User: My target is the Hpt domain-containing protein from Mariprofundus sp. NF: MREGVVAGMDSGLTTSALLDDEKLASLFTMIRAPGKREQLICAFESSGSEHVEKLKLAVAQNDREAFFKRLHSLKGSAGTMALCGLVAICSLREDDEHPLTVSQMSTCAKVVEEVYQHSCSLLRDYQKSSVL

My starting design is a 94-residue minibinder: MKKITAKELIESLKSALKPLKSQFKKAAAKGMTEEQREEFLFYIAMIRLQGDKQWDETDGDDELDEEIDRLFEEAEEFLRMMMEAFPKEEKKKK

How does it sit on the target?

Advisor: Every structure and binding outcome here is a computed prediction, not a measurement. The binder's second helix supplies most of the interface. Its Leu49 sits in a hydrophobic pocket, Leu41 and Phe42 cover a neighboring patch, and Glu38 hydrogen-bonds to the backbone of target Arg32 and Ala33. Farther along, the helix meets a polar region around target His51 and Arg70. The third helix adds contacts alongside.

User: Binder Leu49 touches target Leu40, Ala43, Phe44, Ser77, Thr80 and Met81. Is p.Leu49Phe expected to keep, gain or lose binding?

Advisor: It is likely to lose a great deal. No reliable bound arrangement emerges, perhaps because the rigid ring fits the pocket poorly. Leucine stays.

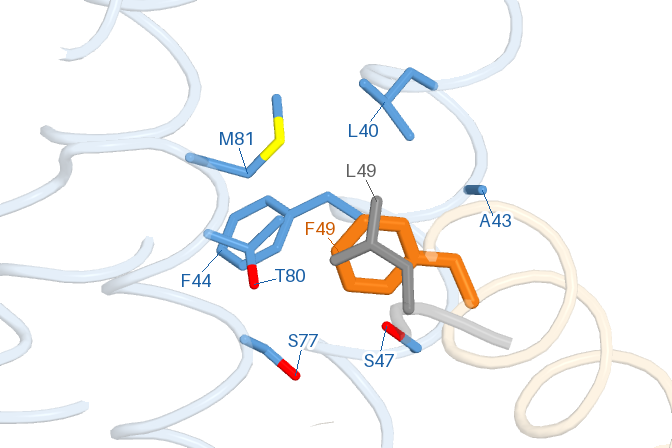
Binder p.Leu49Phe is shown with target Leu40, Phe44 and Met81, with the old side chain gray, the new one orange and target residues blue. Here and below, any dashes link polar atoms that lie close in one sampled model; the text goes by what most predictions agree on, which may be fewer bonds.

User: Binder Arg48 rests against target Gly76, while binder Asp59 has no lasting contact. How does p.Arg48Ser with p.Asp59Ile look?

Advisor: Promising: predicted binding improves, making this the best design so far. Ser48 grazes target Ser77 and Thr80, and Ile59 finds no steady partner. Binder Glu73 and Glu76 reach target His72 and Gly76 respectively, while binder Asp56 no longer engages target Glu50 or Lys54. Removing the long arginine may let the helices settle differently, but neither mutation is isolated.

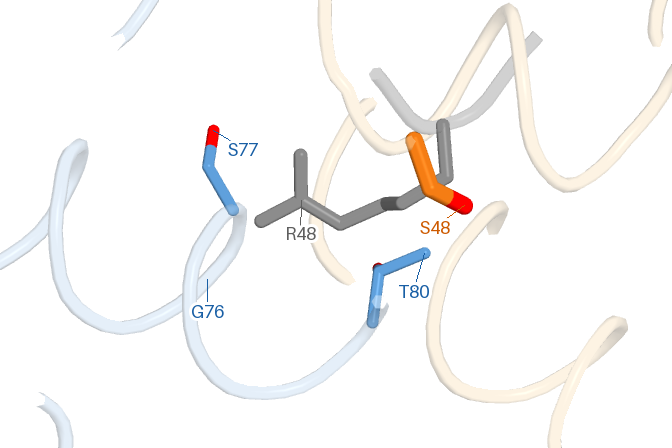
Binder p.Arg48Ser is shown with target Gly76, Ser77 and Thr80.

User: Binder Asp56 now lacks a steady contact. Does p.Asp56Ser strengthen or weaken the complex?

Advisor: It weakens the modelled complex, so aspartate stays. Serine only skims target Glu50, His51, Lys54 and Arg70, and the new contacts of binder Glu73 and Glu76 disappear. Other hydrogen bonds form, however, leaving the cause uncertain.

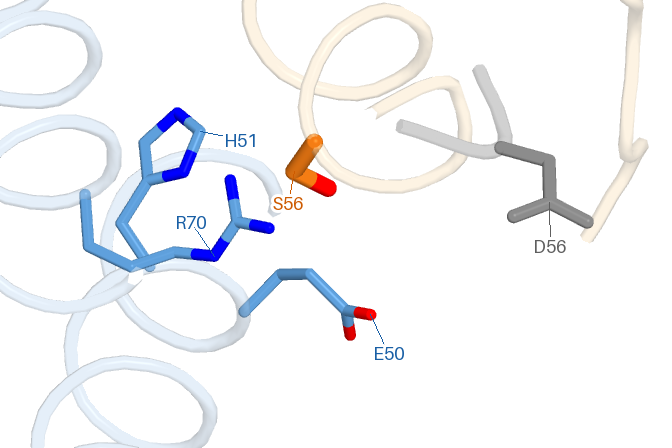
Binder p.Asp56Ser is shown near target Glu50, His51 and Arg70, with the old binder laid onto the new pose.

User: Binder Trp55 just brushes target Lys54. Summarise the binding consequence of p.Trp55Phe.

Advisor: Reduced binding is predicted, so tryptophan stays. Phenylalanine has no steady contact, and binder Asp56 returns to a salt bridge with target Lys54, near the like-charged target Glu50. The larger ring may help position this end of the helix.

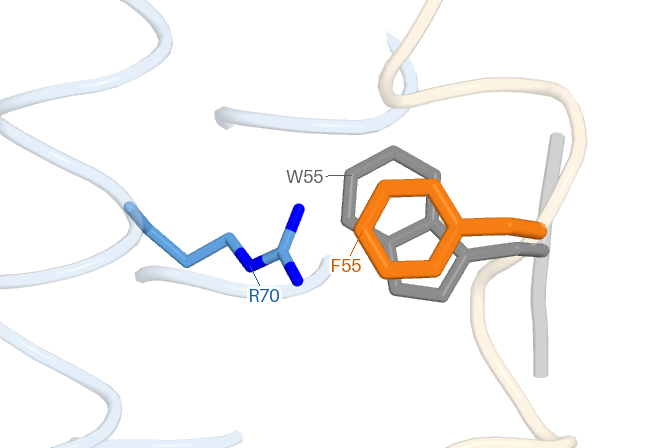
Binder p.Trp55Phe is shown with target Arg70.

User: Binder Met1 has no steady partner, Leu49 fills its pocket, and Pro87 grazes target Met30. Briefly, what is the expected effect of p.Met1Asn, p.Leu49Tyr and p.Pro87Tyr together?

Advisor: They are expected to diminish binding and are dropped. Tyr49 hydrogen-bonds to the backbone of target Ser77 but loses target Leu40 and Ser47. Asn1 stays unengaged, and Tyr87 brushes target Ser26 and Met30. A poor aromatic fit in the pocket is plausible, though the other mutations could contribute.

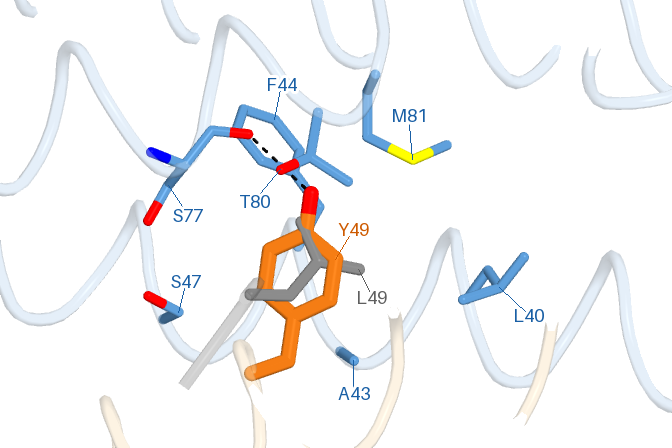
Binder p.Leu49Tyr is shown with target Leu40, Phe44, Ser77 and Met81.

User: Binder Glu34 forms a salt bridge with target Arg32. Is p.Glu34Gln likely to keep, gain or lose binding?

Advisor: It is likely to lose binding, so glutamate stays. Glutamine makes only glancing contact with target Thr29 and Arg32. Since it is similar in size but neutral, the lost charge attraction is the probable cause.

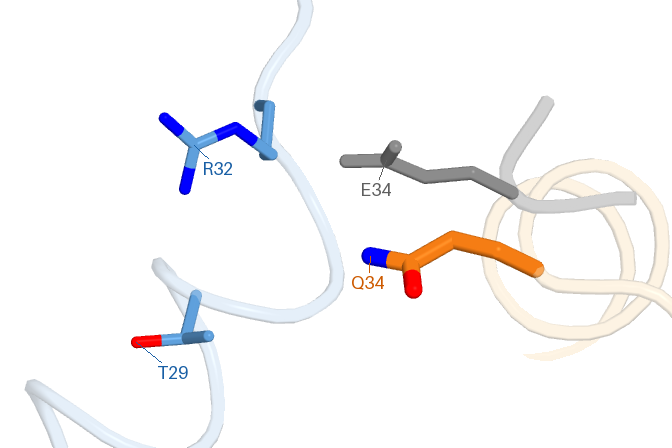
Binder p.Glu34Gln is shown with target Thr29 and Arg32.

User: Binder Leu41 touches target Met30 and Ile31; Phe42 lies against target Ile31, Lys36, Gln39 and Leu40; Ser48 grazes target Ser77 and Thr80. How do p.Leu41Val, p.Phe42Tyr and p.Ser48Ile look together?

Advisor: Promising: computed binding improves, and this becomes the best design so far. Val41 and Tyr42 retain their predecessors' packing partners, and the tyrosine adds a hydrogen bond to target Gln39. Ile48 lightly meets target Gly76, Ser77 and Thr80. The new hydroxyl may help, but this variant alone cannot assign credit.

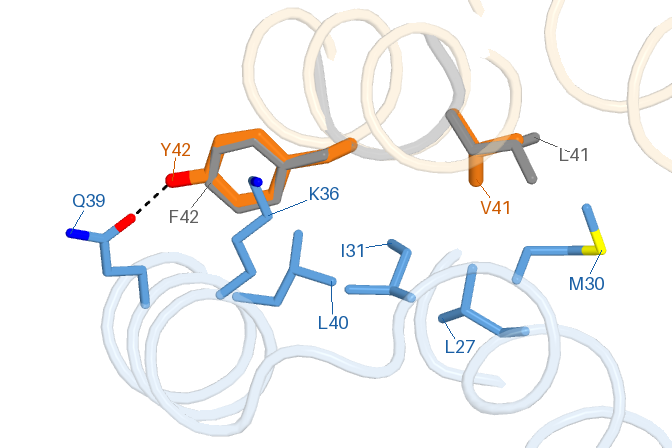
Binder p.Phe42Tyr and p.Leu41Val are shown with target Met30, Ile31, Lys36 and Gln39.

User: Binder Tyr42 has that packing plus the bond to target Gln39. Does p.Tyr42Phe strengthen or weaken the complex?

Advisor: It greatly weakens the predicted complex, so tyrosine stays. Phenylalanine touches the same residues without the hydrogen bond, and polar contacts shift farther along the helix. Only the hydroxyl is removed, which suggests that it matters, perhaps by holding the helix in register.

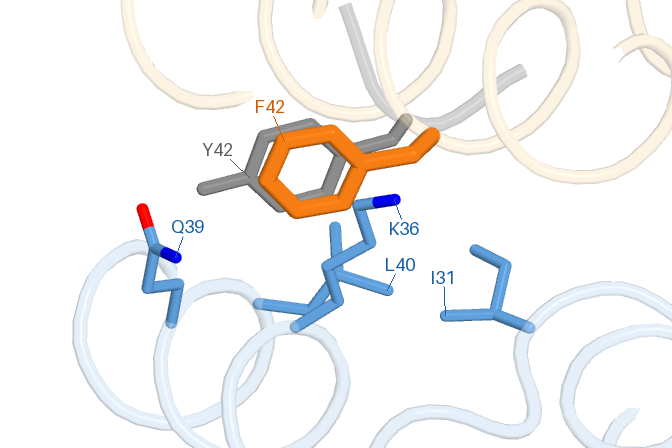
Binder p.Tyr42Phe is shown with target Ile31, Lys36, Gln39 and Leu40.

User: Binder Asp52 now only skims target His51. Summarise the consequence of p.Asp52Tyr.

Advisor: Enhanced binding is predicted, making this the best design so far. Tyr52 lies against target Ser73 and Gly76, whose small size probably leaves room for a ring. Binder Lys53 and Trp55 gain packing against target Ser47 and His72 respectively, and binder Asp56 hydrogen-bonds to target His51, so the benefit may extend to its neighbors.

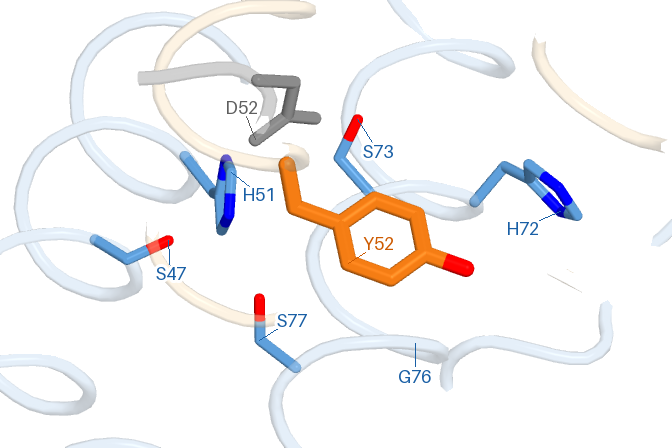
Binder p.Asp52Tyr is shown near target His51, Ser73 and Gly76, with the old binder laid onto the new pose.

User: Binder Val41 touches target Met30 and Ile31, and binder Gln50 has no steady partner. Asp56 now hydrogen-bonds to target His51 and Ser73 and forms a salt bridge with target Arg70. What is the expected effect of p.Val41Leu, p.Gln50Trp and p.Asp56Trp?

Advisor: They are expected to diminish binding sharply, and none is kept. Leu41 has the same partners as valine, and Trp50 has none. Trp56 lies against target Glu50, His51 and Lys54 and hydrogen-bonds to that glutamate, but gives up aspartate's side-chain bonds. That loss is a likely cause, though it is not isolated.

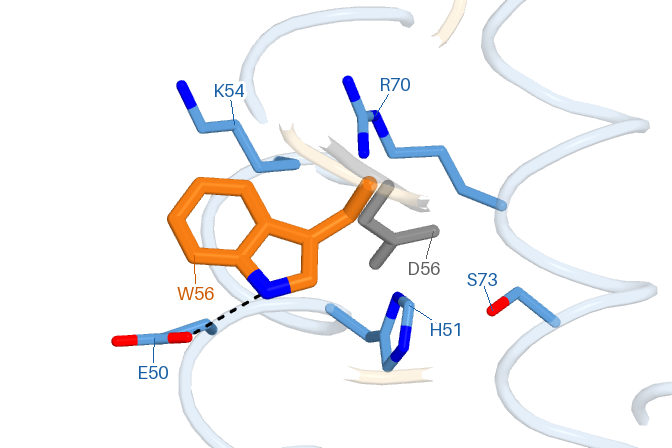
Binder p.Asp56Trp is shown with target Glu50, His51, Lys54, Arg70 and Ser73.

User: Binder Glu38 bonds to the target's loop backbone, Leu49 occupies the pocket, and Glu57 sits near the like-charged target Glu50. Would p.Glu38Phe, p.Leu49Ile and p.Glu57Tyr together keep, gain or lose binding?

Advisor: They are likely to lose binding and are set aside. Phe38 touches target Met30 and Arg32 but cannot make glutamate's hydrogen bonds. Ile49 loses target Ser47 and Ser77, and Tyr57 has no steady contact. These losses may together outweigh any relief from charge repulsion.

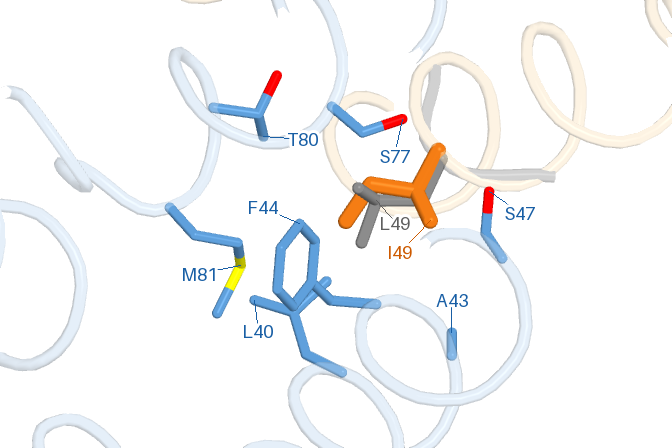
Binder p.Leu49Ile is shown with target Leu40, Phe44, Ser47 and Ser77.

User: Binder Lys93 has no lasting target contact. How does p.Lys93Arg look?

Advisor: Unremarkable, with predicted binding about unchanged, so lysine stays. Arginine also finds no steady partner, as might be expected of a charge-preserving swap near the chain's end.

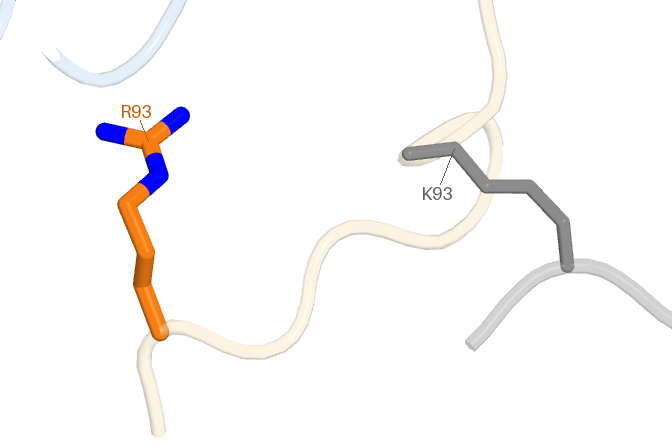
Binder p.Lys93Arg is shown with the old binder laid onto the new pose and no target residue close enough to draw.

User: Binder Asp56 engages target His51, Ser73 and Arg70, while binder Asp61 has no steady contact. Does p.Asp56Ser with p.Asp61Gly strengthen or weaken the complex?

Advisor: It weakens the modelled complex, so both aspartates stay. Ser56 retains only the hydrogen bond from its backbone to target Arg70, and Gly61 is unengaged. Short, neutral serine probably cannot sustain the polar network, although glycine could also loosen the binder's loop.

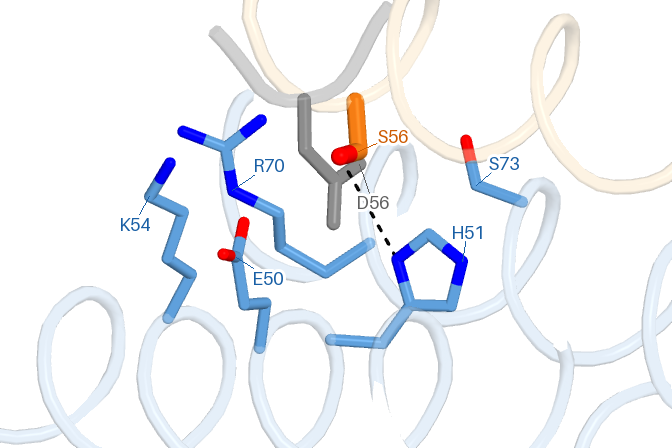
Binder p.Asp56Ser is shown with target His51, Arg70 and Ser73.

User: Binder Tyr42 touches target Ile31, Lys36 and Gln39; Tyr52 covers target Ser73 and Gly76; Asp56 holds its polar network. Summarise the consequence of p.Tyr42Ala, p.Tyr52Ile and p.Asp56Gly.

Advisor: Greatly reduced binding is predicted, and the variant is dropped. Its placement is too uncertain to describe contacts. Removing both rings and the carboxylate probably strips away too much interface, but their shares cannot be separated.

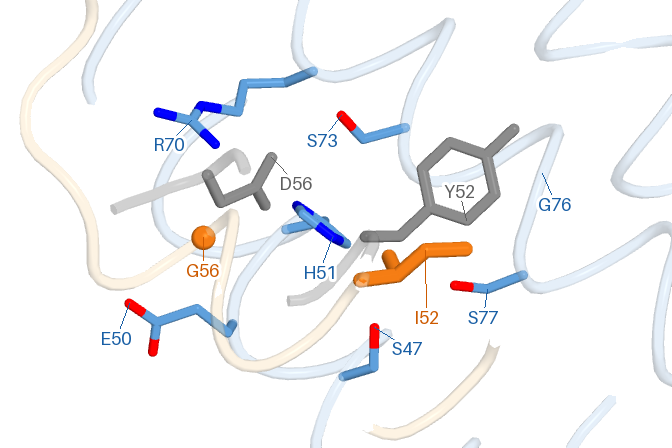
Binder p.Tyr52Ile and p.Asp56Gly are shown with target His51, Arg70, Ser73 and Gly76.

User: Binder Ile48 grazes target Thr80, Leu49 fills the pocket, and Lys53 hydrogen-bonds to target Ser46. In short, what should p.Ile48Phe, p.Leu49Phe and p.Lys53Glu do to binding?

Advisor: They are expected to diminish it severely, and none is kept. As with p.Leu49Phe alone, no trustworthy arrangement emerges. Pocket crowding is plausible, though the second ring or a new negative charge near target Glu50 could add to it.

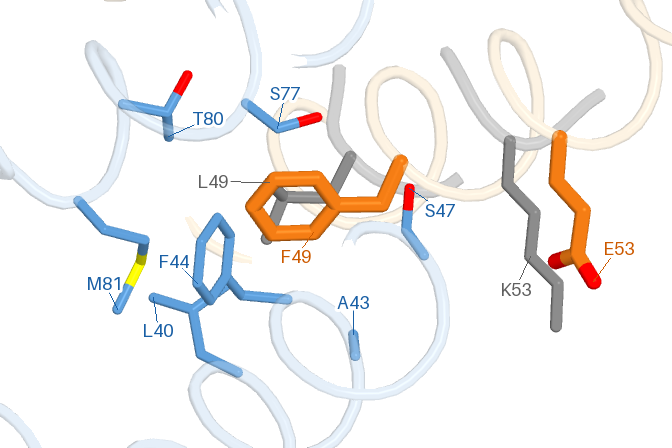
Binder p.Leu49Phe and p.Lys53Glu are shown with target Leu40, Phe44, Ser47 and Met81.

User: Binder Glu77 has no steady partner, and Pro87 brushes target Met30. Is p.Glu77Lys with p.Pro87Leu expected to keep, gain or lose binding?

Advisor: It is likely to keep about the same binding and is not carried forward. Lys77 stays unengaged, Leu87 meets target Ser26 and Thr29, and binder Glu90 gains a salt bridge with target Arg32. Losing the bond from binder Leu49's backbone to target Ser47 may offset these gains, or contacts at the rim may simply add little.

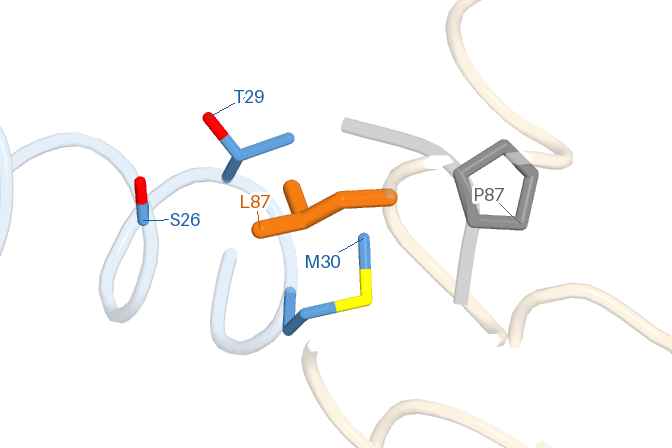
Binder p.Pro87Leu is shown with target Ser26, Thr29 and Met30.

User: Which design is best overall?

Advisor: It carries p.Leu41Val, p.Phe42Tyr, p.Arg48Ile, p.Asp52Tyr and p.Asp59Ile relative to the start, and is predicted to bind far better, with a confidently modelled interface. Its sequence is: MKKITAKELIESLKSALKPLKSQFKKAAAKGMTEEQREEFVYYIAMIILQGYKQWDETIGDDELDEEIDRLFEEAEEFLRMMMEAFPKEEKKKK

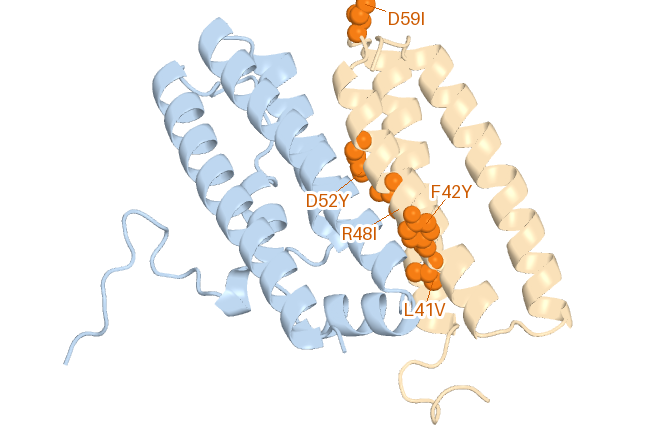
The whole final complex is shown with the target pale blue, the binder pale orange and side chains that differ from the start as orange spheres.

User: What does this target want from a binder?

Advisor: The predictions favor a helix with leucine at binder position 49, in the pocket around target Leu40, Phe44 and Met81. On one side they favor Tyr42, including its hydroxyl, near target Gln39. On the other they favor Tyr52 over target Ser73 and Gly76, and Asp56 facing target His51 and Arg70. Glu34 appears to need its charge. Binder Glu38, Val41, Ile48, Lys53 and Ile59 have support only from combined mutations.

The predictions argue against aromatic residues at binder position 49, and possibly isoleucine there, as well as against replacing Asp56 or shrinking Trp55 to phenylalanine. Changes near the binder's C-terminus bring no clear predicted gain, even when they add contacts.